Biochemist: The target is a DUF3775 domain-containing protein from Rhodobacterales: MLDISLAKIVRVIALAREYGSDGVSTRRYISELNEDEQSSLVALMWVGRGSYAPDDIEEARRLAVAEHTAPTETYLGGEPQLADMLEDGLDAMEINVADAEDHLRERP

The starting binder is a nanobody: EVQLQASGGGLVQAGGSLRLSCAASRSIFSRYPMGWYRQAPGKQRELVASISRSGRTYYPDSVKGRFAISRDNAENTVYLQMNSLKPEDTAVYYCNTAVPYYPDFWGQGTQVTVSS

Folding the sequences together gives this model.
């Protein structure tokens, strides 16, 4: 289970596609997420690139928290295919992206 | 930089078996899950097996039942046992792990060629 809303994941994907993973808007948005949300993005990206199986998402999240040695936006921004990896992670977790886009209008 | 080198590839006929190995430093081996990946020409790299620190394994459907990942804690080594090999399994095989907040290196990998 990820500790980040699907709407926020979709927002990061959209920013990365429009401005690049290392774009100012992308990095700022990621930097303003809380620790649990940031670690969830890192874990999802690791699943998306194939480094962790979908069933190991909780282990990946905990490792991202425990080993958080650099700014998350710098780490994720260094991955030019961030958007693709996050989408692949959602697909591996069998999460429906279309429903998440509807939920963006209902953000807290 | 983390450097992992897969070895044990070669030419094998369809239906045959092959065992790949990948040694890691103790610090990497004890901390992070290990995975085996493959990349055929013109295709994206794909995961074929992973093993958690606790020994939990995962396989995609394309290899489930034919491939087995294992780890040898005394040798800090992971293995990929490949059985019932098919020509479709022909690829360069890599071992890798994600070191948190560090760039990845995939190395050269090891070629597996399955003849019909």
């Amino acid at each position: 289970m990820l500790d980040i809303s699907l709407a926020k994941i979709v927002r990061v994907i959209a920013l990365a596609r429009e401005y690049g993973s290392d774009g100012v808007s992308t990095r700022r948005y990621i930097s303003e997420l809380n620790e649990d949300e940031q670690s969830s993005l890192v874990a999802l990206m690791w699943v998306g690139r194939g480094s962790y199986a979908p069933d190991d998402i909780e282990e990946a999240r905990r490792l991202a928290v425990a080993e958080h040695t650099a700014p998350t936006e710098t780490y994720l921004g260094g991955e030019p295919q961030l958007a693709d990896m996050l989408e692949d992670g959602l697909d591996a977790m069998e999460i429906n992206v279309a429903d998440a886009e509807d939920h963006l209008r209902e953000r807290p | 930089e983390v450097q992992l080198q897969a070895s044990g590839g070669g030419l094998v006929q369809a239906g045959g078996s092959l065992r790949l190995s990948c040694a890691a430093s103790r610090s990497i081996f004890s901390r992070y899950p290990m995975g085996w990946y493959r990349q055929a020409p013109g295709k994206q790299r794909e995961l074929v097996a992973s093993i958690s620190r606790s020994g939990r394994t995962y396989y995609p459907d394309s290899v489930k039942g034919r491939f087995a990942i294992s780890r040898d804690n005394a040798e800090n080594t992971v293995y990929l046992q490949m059985n019932s090999l098919k020509p479709e399994d022909t690829a360069v095989y890599y071992c890798n792990t994600a070191v948190p907040y560090y760039p990845d290196f995939w190395g050269q990998g090891t070629q597996v060629t399955v003849s019909s």

With each chain numbered sequentially, not by an antibody scheme, where do they meet?

Structural biologist: The site on the target includes helical residues W46, R49, E59, L63, E67 and Y75, and loop residues such as G50, Y52 and D56. The binder's CDR1 and CDR3 lie against target L63 and E67, while CDR2 and part of the framework meet the stretch from target G50 to D56. Structures and outcomes alike are computed by a prediction model, not measured in an assay.

Biochemist: What does A98L do in the binder's CDR3?

Structural biologist: It is predicted to be beneficial and becomes the baseline. Alanine rests against target W46, whereas leucine reaches both W46 and Y52, so it probably fills more of the space beside these aromatic rings. Elsewhere, binder Y101 gains contact with target V42, and binder R56 adds a salt bridge to target D55.

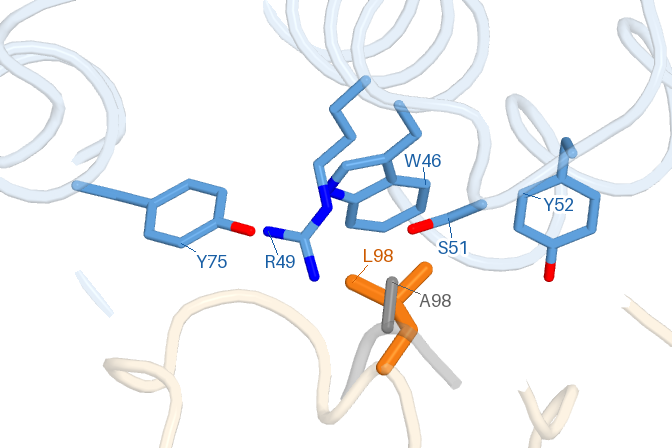
A98L with target W46, R49, S51, Y52 and Y75, showing the old side chain in gray, the new one in orange and target residues in blue. Only one of the repeated predictions is pictured each time, with dashes for its possible hydrogen bonds; the text goes by what most predictions agree on, which may be fewer bonds.

Biochemist: How about Y58K in CDR2?

Structural biologist: It comes out far behind in the prediction. The tyrosine only grazes target G50, yet with lysine the binder cannot be placed reliably. That faint contact hardly explains the loss, though a long, positively charged side chain may be unwelcome beside this uncharged part of the loop.

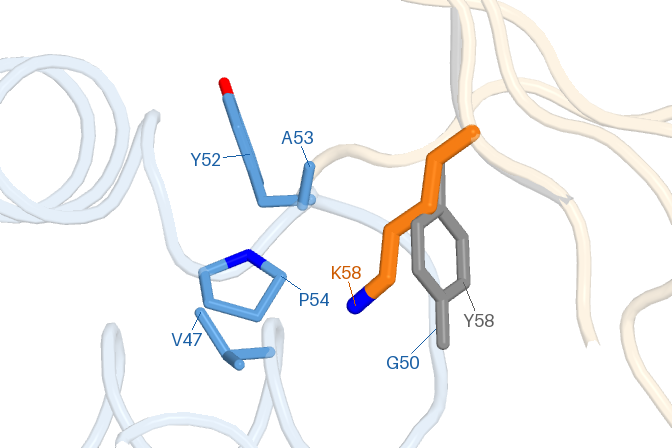
Y58K laid onto the earlier design's pose, with target V47, G50, Y52, A53 and P54.

Biochemist: And R56G, in the same loop?

Structural biologist: It outperforms the baseline by a wide margin in silico and is carried forward. Arginine forms salt bridges with target D55 and D56, while glycine scarcely reaches target D56. However, binder S50 and S52 now settle against target S51 and Y52 respectively, and binder Y32 gains a hydrogen bond to target E67. Removing the long side chain may let CDR2 sit closer, which seems to outweigh the lost charge pairs.

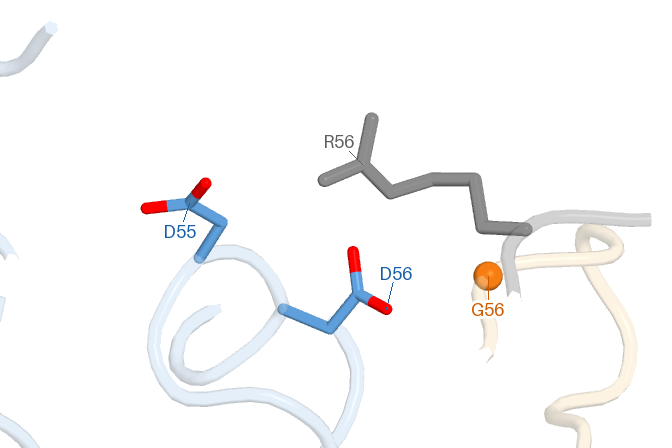
R56G with target D55 and D56.

Biochemist: What happens with S54G, also in CDR2?

Structural biologist: It is predicted to be deleterious, so serine stays. Serine hydrogen-bonds to target E59 through both its backbone and its hydroxyl, while glycine keeps only a marginal contact. The bond from binder framework Y37 to target R49 also goes. The likeliest cost is the loss of donors that suit the glutamate's carboxylate.

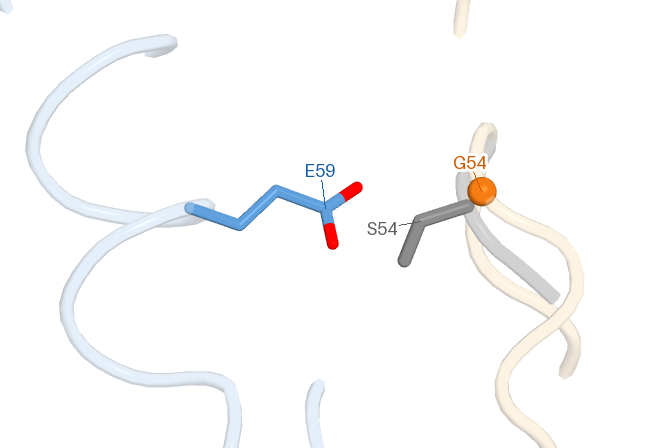
S54G with target E59.

Biochemist: How does R31K fare in CDR1?

Structural biologist: It is predicted to be neutral and is not adopted. Arginine makes a salt bridge with target E67, whereas lysine just brushes target L63 and E67. The bridge appears dispensable, at least when the positive charge remains.

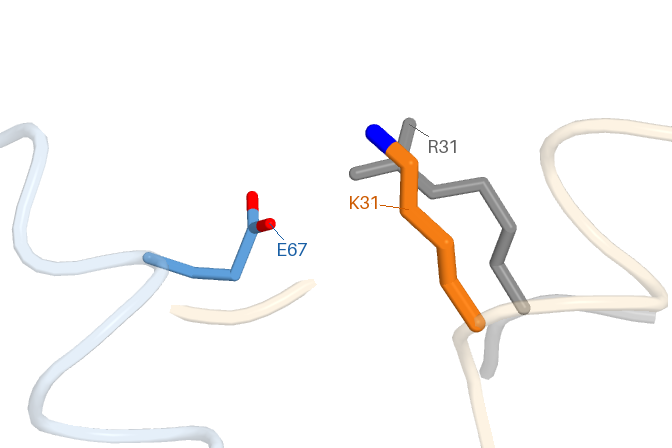
R31K with target E67.

Biochemist: And Y32R, next door?

Structural biologist: That is predicted to be severely damaging. Tyrosine lies against target L63 and E67 and hydrogen-bonds to the glutamate, while the arginine design has no dependable pose. Arginine could in principle pair with glutamate, but it presumably cannot replace a flat ring that covers the leucine while positioning a hydroxyl.

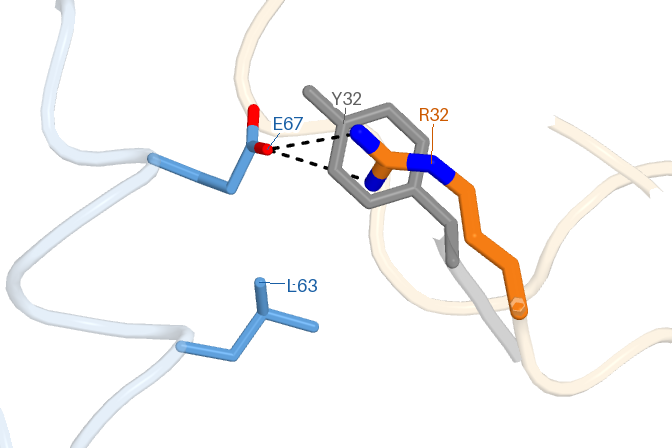
Y32R with target L63 and E67.

Biochemist: What about P33M, still in CDR1?

Structural biologist: It underperforms badly in silico. Proline sits against target Y52, and with methionine the model finds no convincing arrangement. Proline's compact ring suits an aromatic face and restrains the backbone, so a longer, flexible residue may spoil both the fit and the loop's shape.

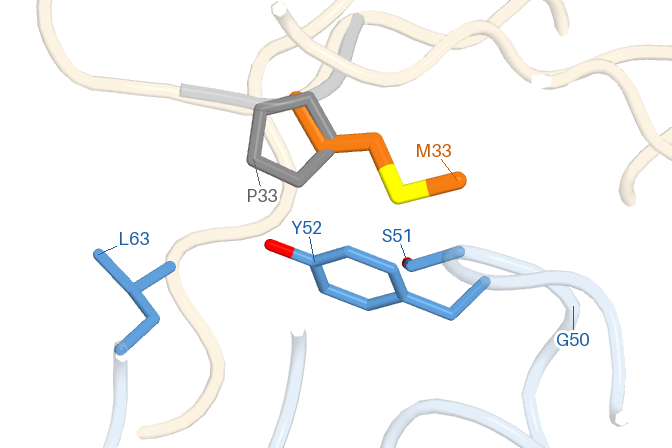
P33M laid onto the earlier design's pose, with target G50, S51, Y52 and L63.

Biochemist: Back in CDR2, what does S52T do?

Structural biologist: It falls far behind the baseline in the prediction. Both serine and threonine touch target Y52, but other contacts disappear: the backbone bond from binder S54 to target E59, the bond from binder Y37 to target R49, and binder Y101's contact with target T72. The extra methyl group may crowd a tight spot and shift the binder.

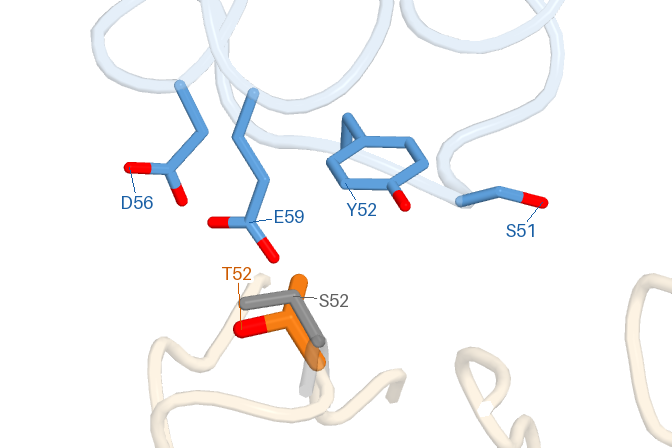
S52T with target S51, Y52, D56 and E59.

Biochemist: And Y101I in CDR3?

Structural biologist: It is predicted to be strongly deleterious. Tyrosine nestles among target V42, A64, E67, H68, A70, T72 and Y75, and hydrogen-bonds to the backbone of target A64. With isoleucine, the binder's position becomes uncertain. A shorter, branched side chain probably cannot span this pocket, and it has no hydroxyl to offer.

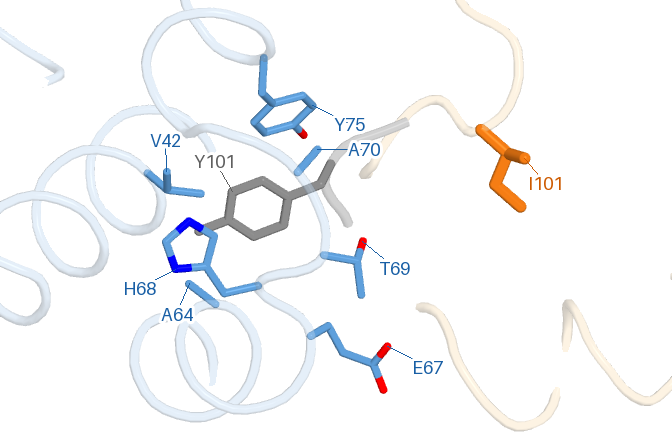
Y101I laid onto the earlier design's pose, with target V42, A64, E67, H68, T69, A70 and Y75.

Biochemist: What does G56D do to the glycine introduced in CDR2?

Structural biologist: The design underperforms heavily in silico, so glycine stays. Glycine makes only a glancing contact with target D56, and aspartate leaves no reliable pose. Its negative charge may be repelled by target D56 and E59. Since glycine also beats arginine, simply having a side chain here may be costly.

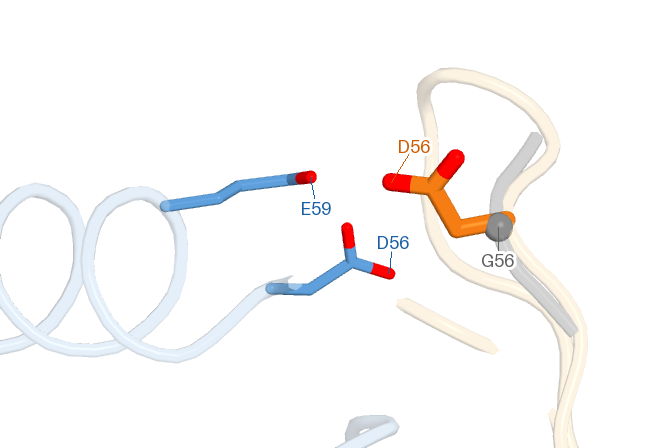
G56D laid onto the earlier design's pose, with target D56 and E59.

Biochemist: How about R53S, also in CDR2?

Structural biologist: It is predicted to be advantageous and joins A98L+R56G in the baseline. Arginine hardly engages target E59, whereas serine hydrogen-bonds to it, suggesting that a short donor is better placed for this carboxylate. Binder L98 also gains contact with target R49, while binder Y37 loses its bond to that arginine, so that bond seems not to be essential.

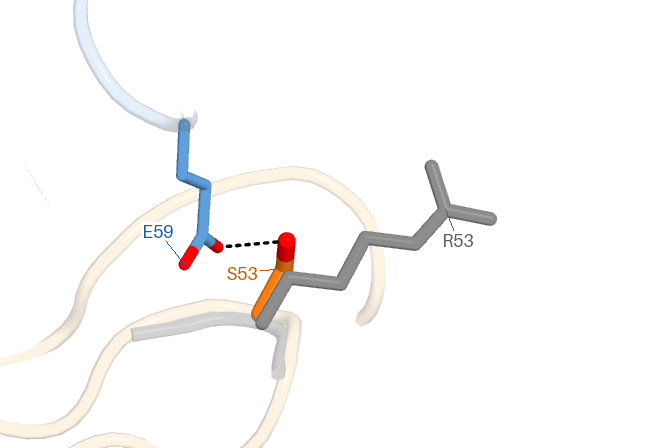
R53S with target E59.

Biochemist: What happens with Y58F?

Structural biologist: It is predicted to be tolerated, and the baseline is unchanged. Phenylalanine rests on target G50 and A53, as tyrosine now does, and binder S50 gains a hydrogen bond to the backbone of target S51. The tyrosine's hydroxyl apparently contributes little.

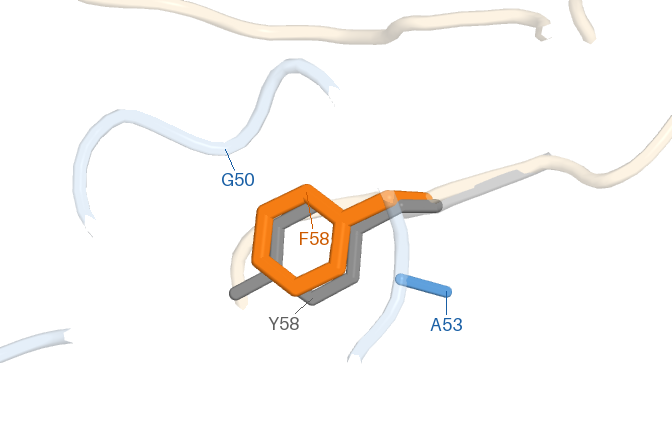
Y58F with target G50 and A53.

Biochemist: And S50E, at the start of CDR2?

Structural biologist: That mutation is predicted to be highly damaging. Serine hydrogen-bonds to the backbone of target G50 and touches target S51, while glutamate yields no trustworthy complex. It is probably too large for this close approach, and its carboxylate cannot donate a hydrogen bond as serine's hydroxyl can.

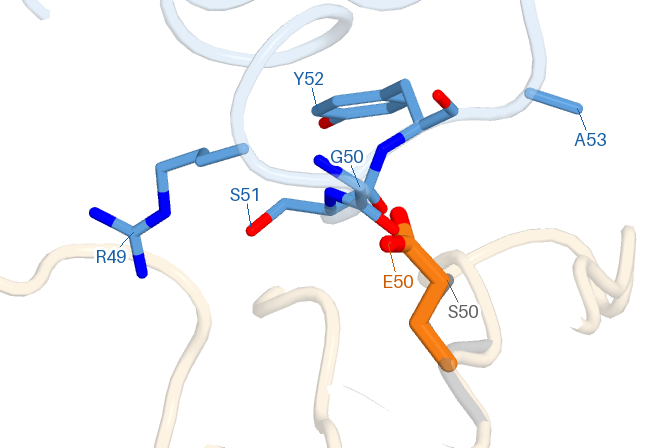
S50E laid onto the earlier design's pose, with target R49, G50, S51, Y52 and A53.

Biochemist: How does P100Q fare in CDR3?

Structural biologist: It comes out a long way behind in the prediction. Proline fits against target W46, L63 and E67, but the glutamine design cannot be positioned with confidence. A flexible, polar side chain likely suits the tryptophan and leucine poorly, and the loop may lose useful rigidity.

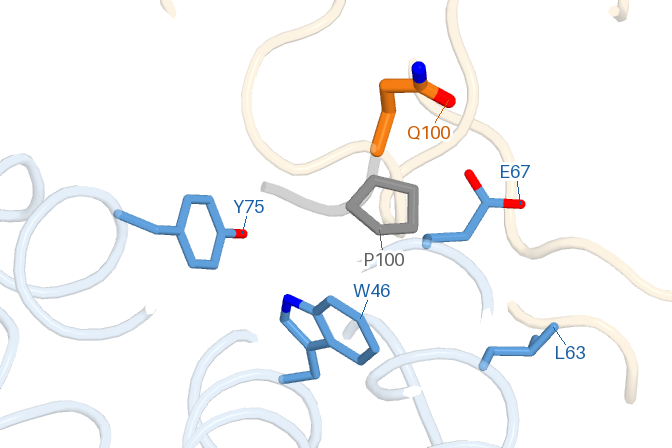
P100Q with target W46, L63, E67 and Y75.

Biochemist: What about Y58N in CDR2?

Structural biologist: It comes out about level in the prediction, so tyrosine is retained. In place of the ring's contacts with target G50 and A53, asparagine hydrogen-bonds to the G50 backbone and touches target Y52 and A53. Binder S50 again gains a bond to target S51's backbone. A ring seems unnecessary, so lysine's trouble, on an earlier baseline, more plausibly reflects charge or length.

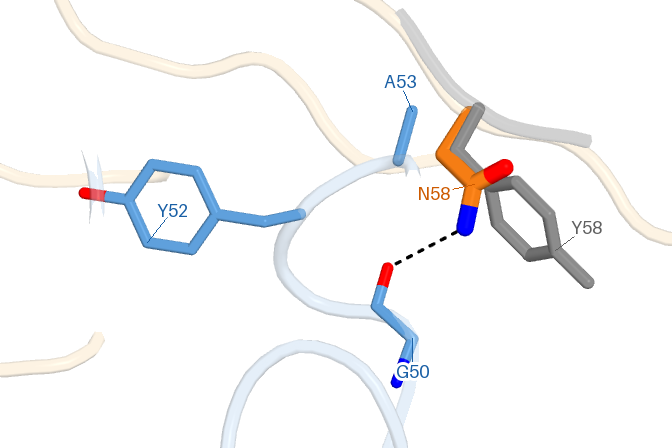
Y58N with target G50, Y52 and A53.

Biochemist: And P100W in CDR3?

Structural biologist: It underperforms drastically in silico. Proline's contacts with target W46, L63 and E67 give way to an uncertain pose. Tryptophan offers ample nonpolar surface yet fails as glutamine does, which suggests that proline's small size or backbone constraint is what matters.

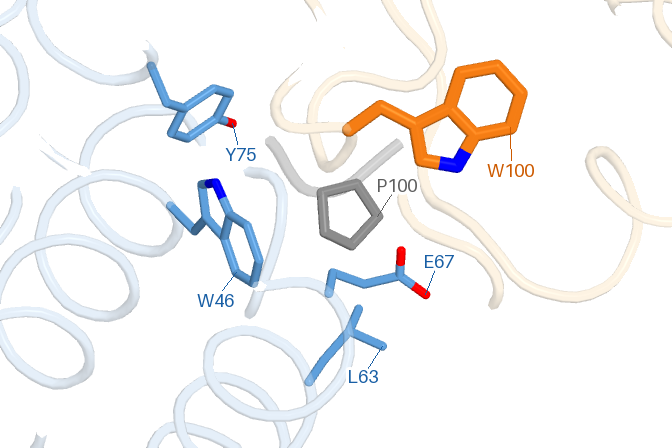
P100W with target W46, L63, E67 and Y75.

Biochemist: Which design is best overall?

Structural biologist: A98L+R56G+R53S, which comes out far ahead of the start in the prediction and has a confidently modelled interface. Its sequence is: EVQLQASGGGLVQAGGSLRLSCAASRSIFSRYPMGWYRQAPGKQRELVASISSSGGTYYPDSVKGRFAISRDNAENTVYLQMNSLKPEDTAVYYCNTLVPYYPDFWGQGTQVTVSS

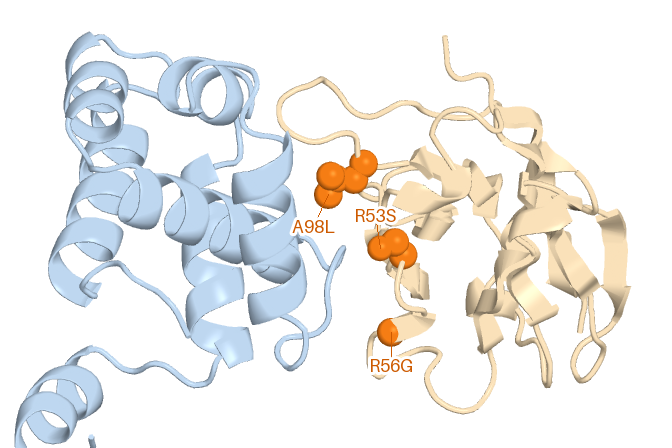
The whole final complex, with the target in pale blue, the binder in pale orange and the side chains that differ from the start as orange spheres.

Biochemist: So what does this target want from a binder?

Structural biologist: The predictions favor closely fitted rings and nonpolar side chains in CDR1 and CDR3. Binder Y32 covers target L63 and E67, binder P33 meets target Y52, binder L98 and P100 lie against target W46, and binder Y101 fills the pocket around target A64 and Y75. Binder D104 pairs with target R49, though its importance is untested.

In CDR2 they favor small residues: serines at binder positions 50 and 52 against the target loop, serines at 53 and 54 bonding to target E59, and glycine at 56. There is latitude at binder position 31, which accepts arginine or lysine, and at 58, which accepts tyrosine, phenylalanine or asparagine.

They argue against charged residues at binder position 56, glutamate at 50, lysine at 58, even an extra methyl at 52, and removing the serine at 54. They also disfavor every replacement tried for binder Y32, P33, P100 and Y101.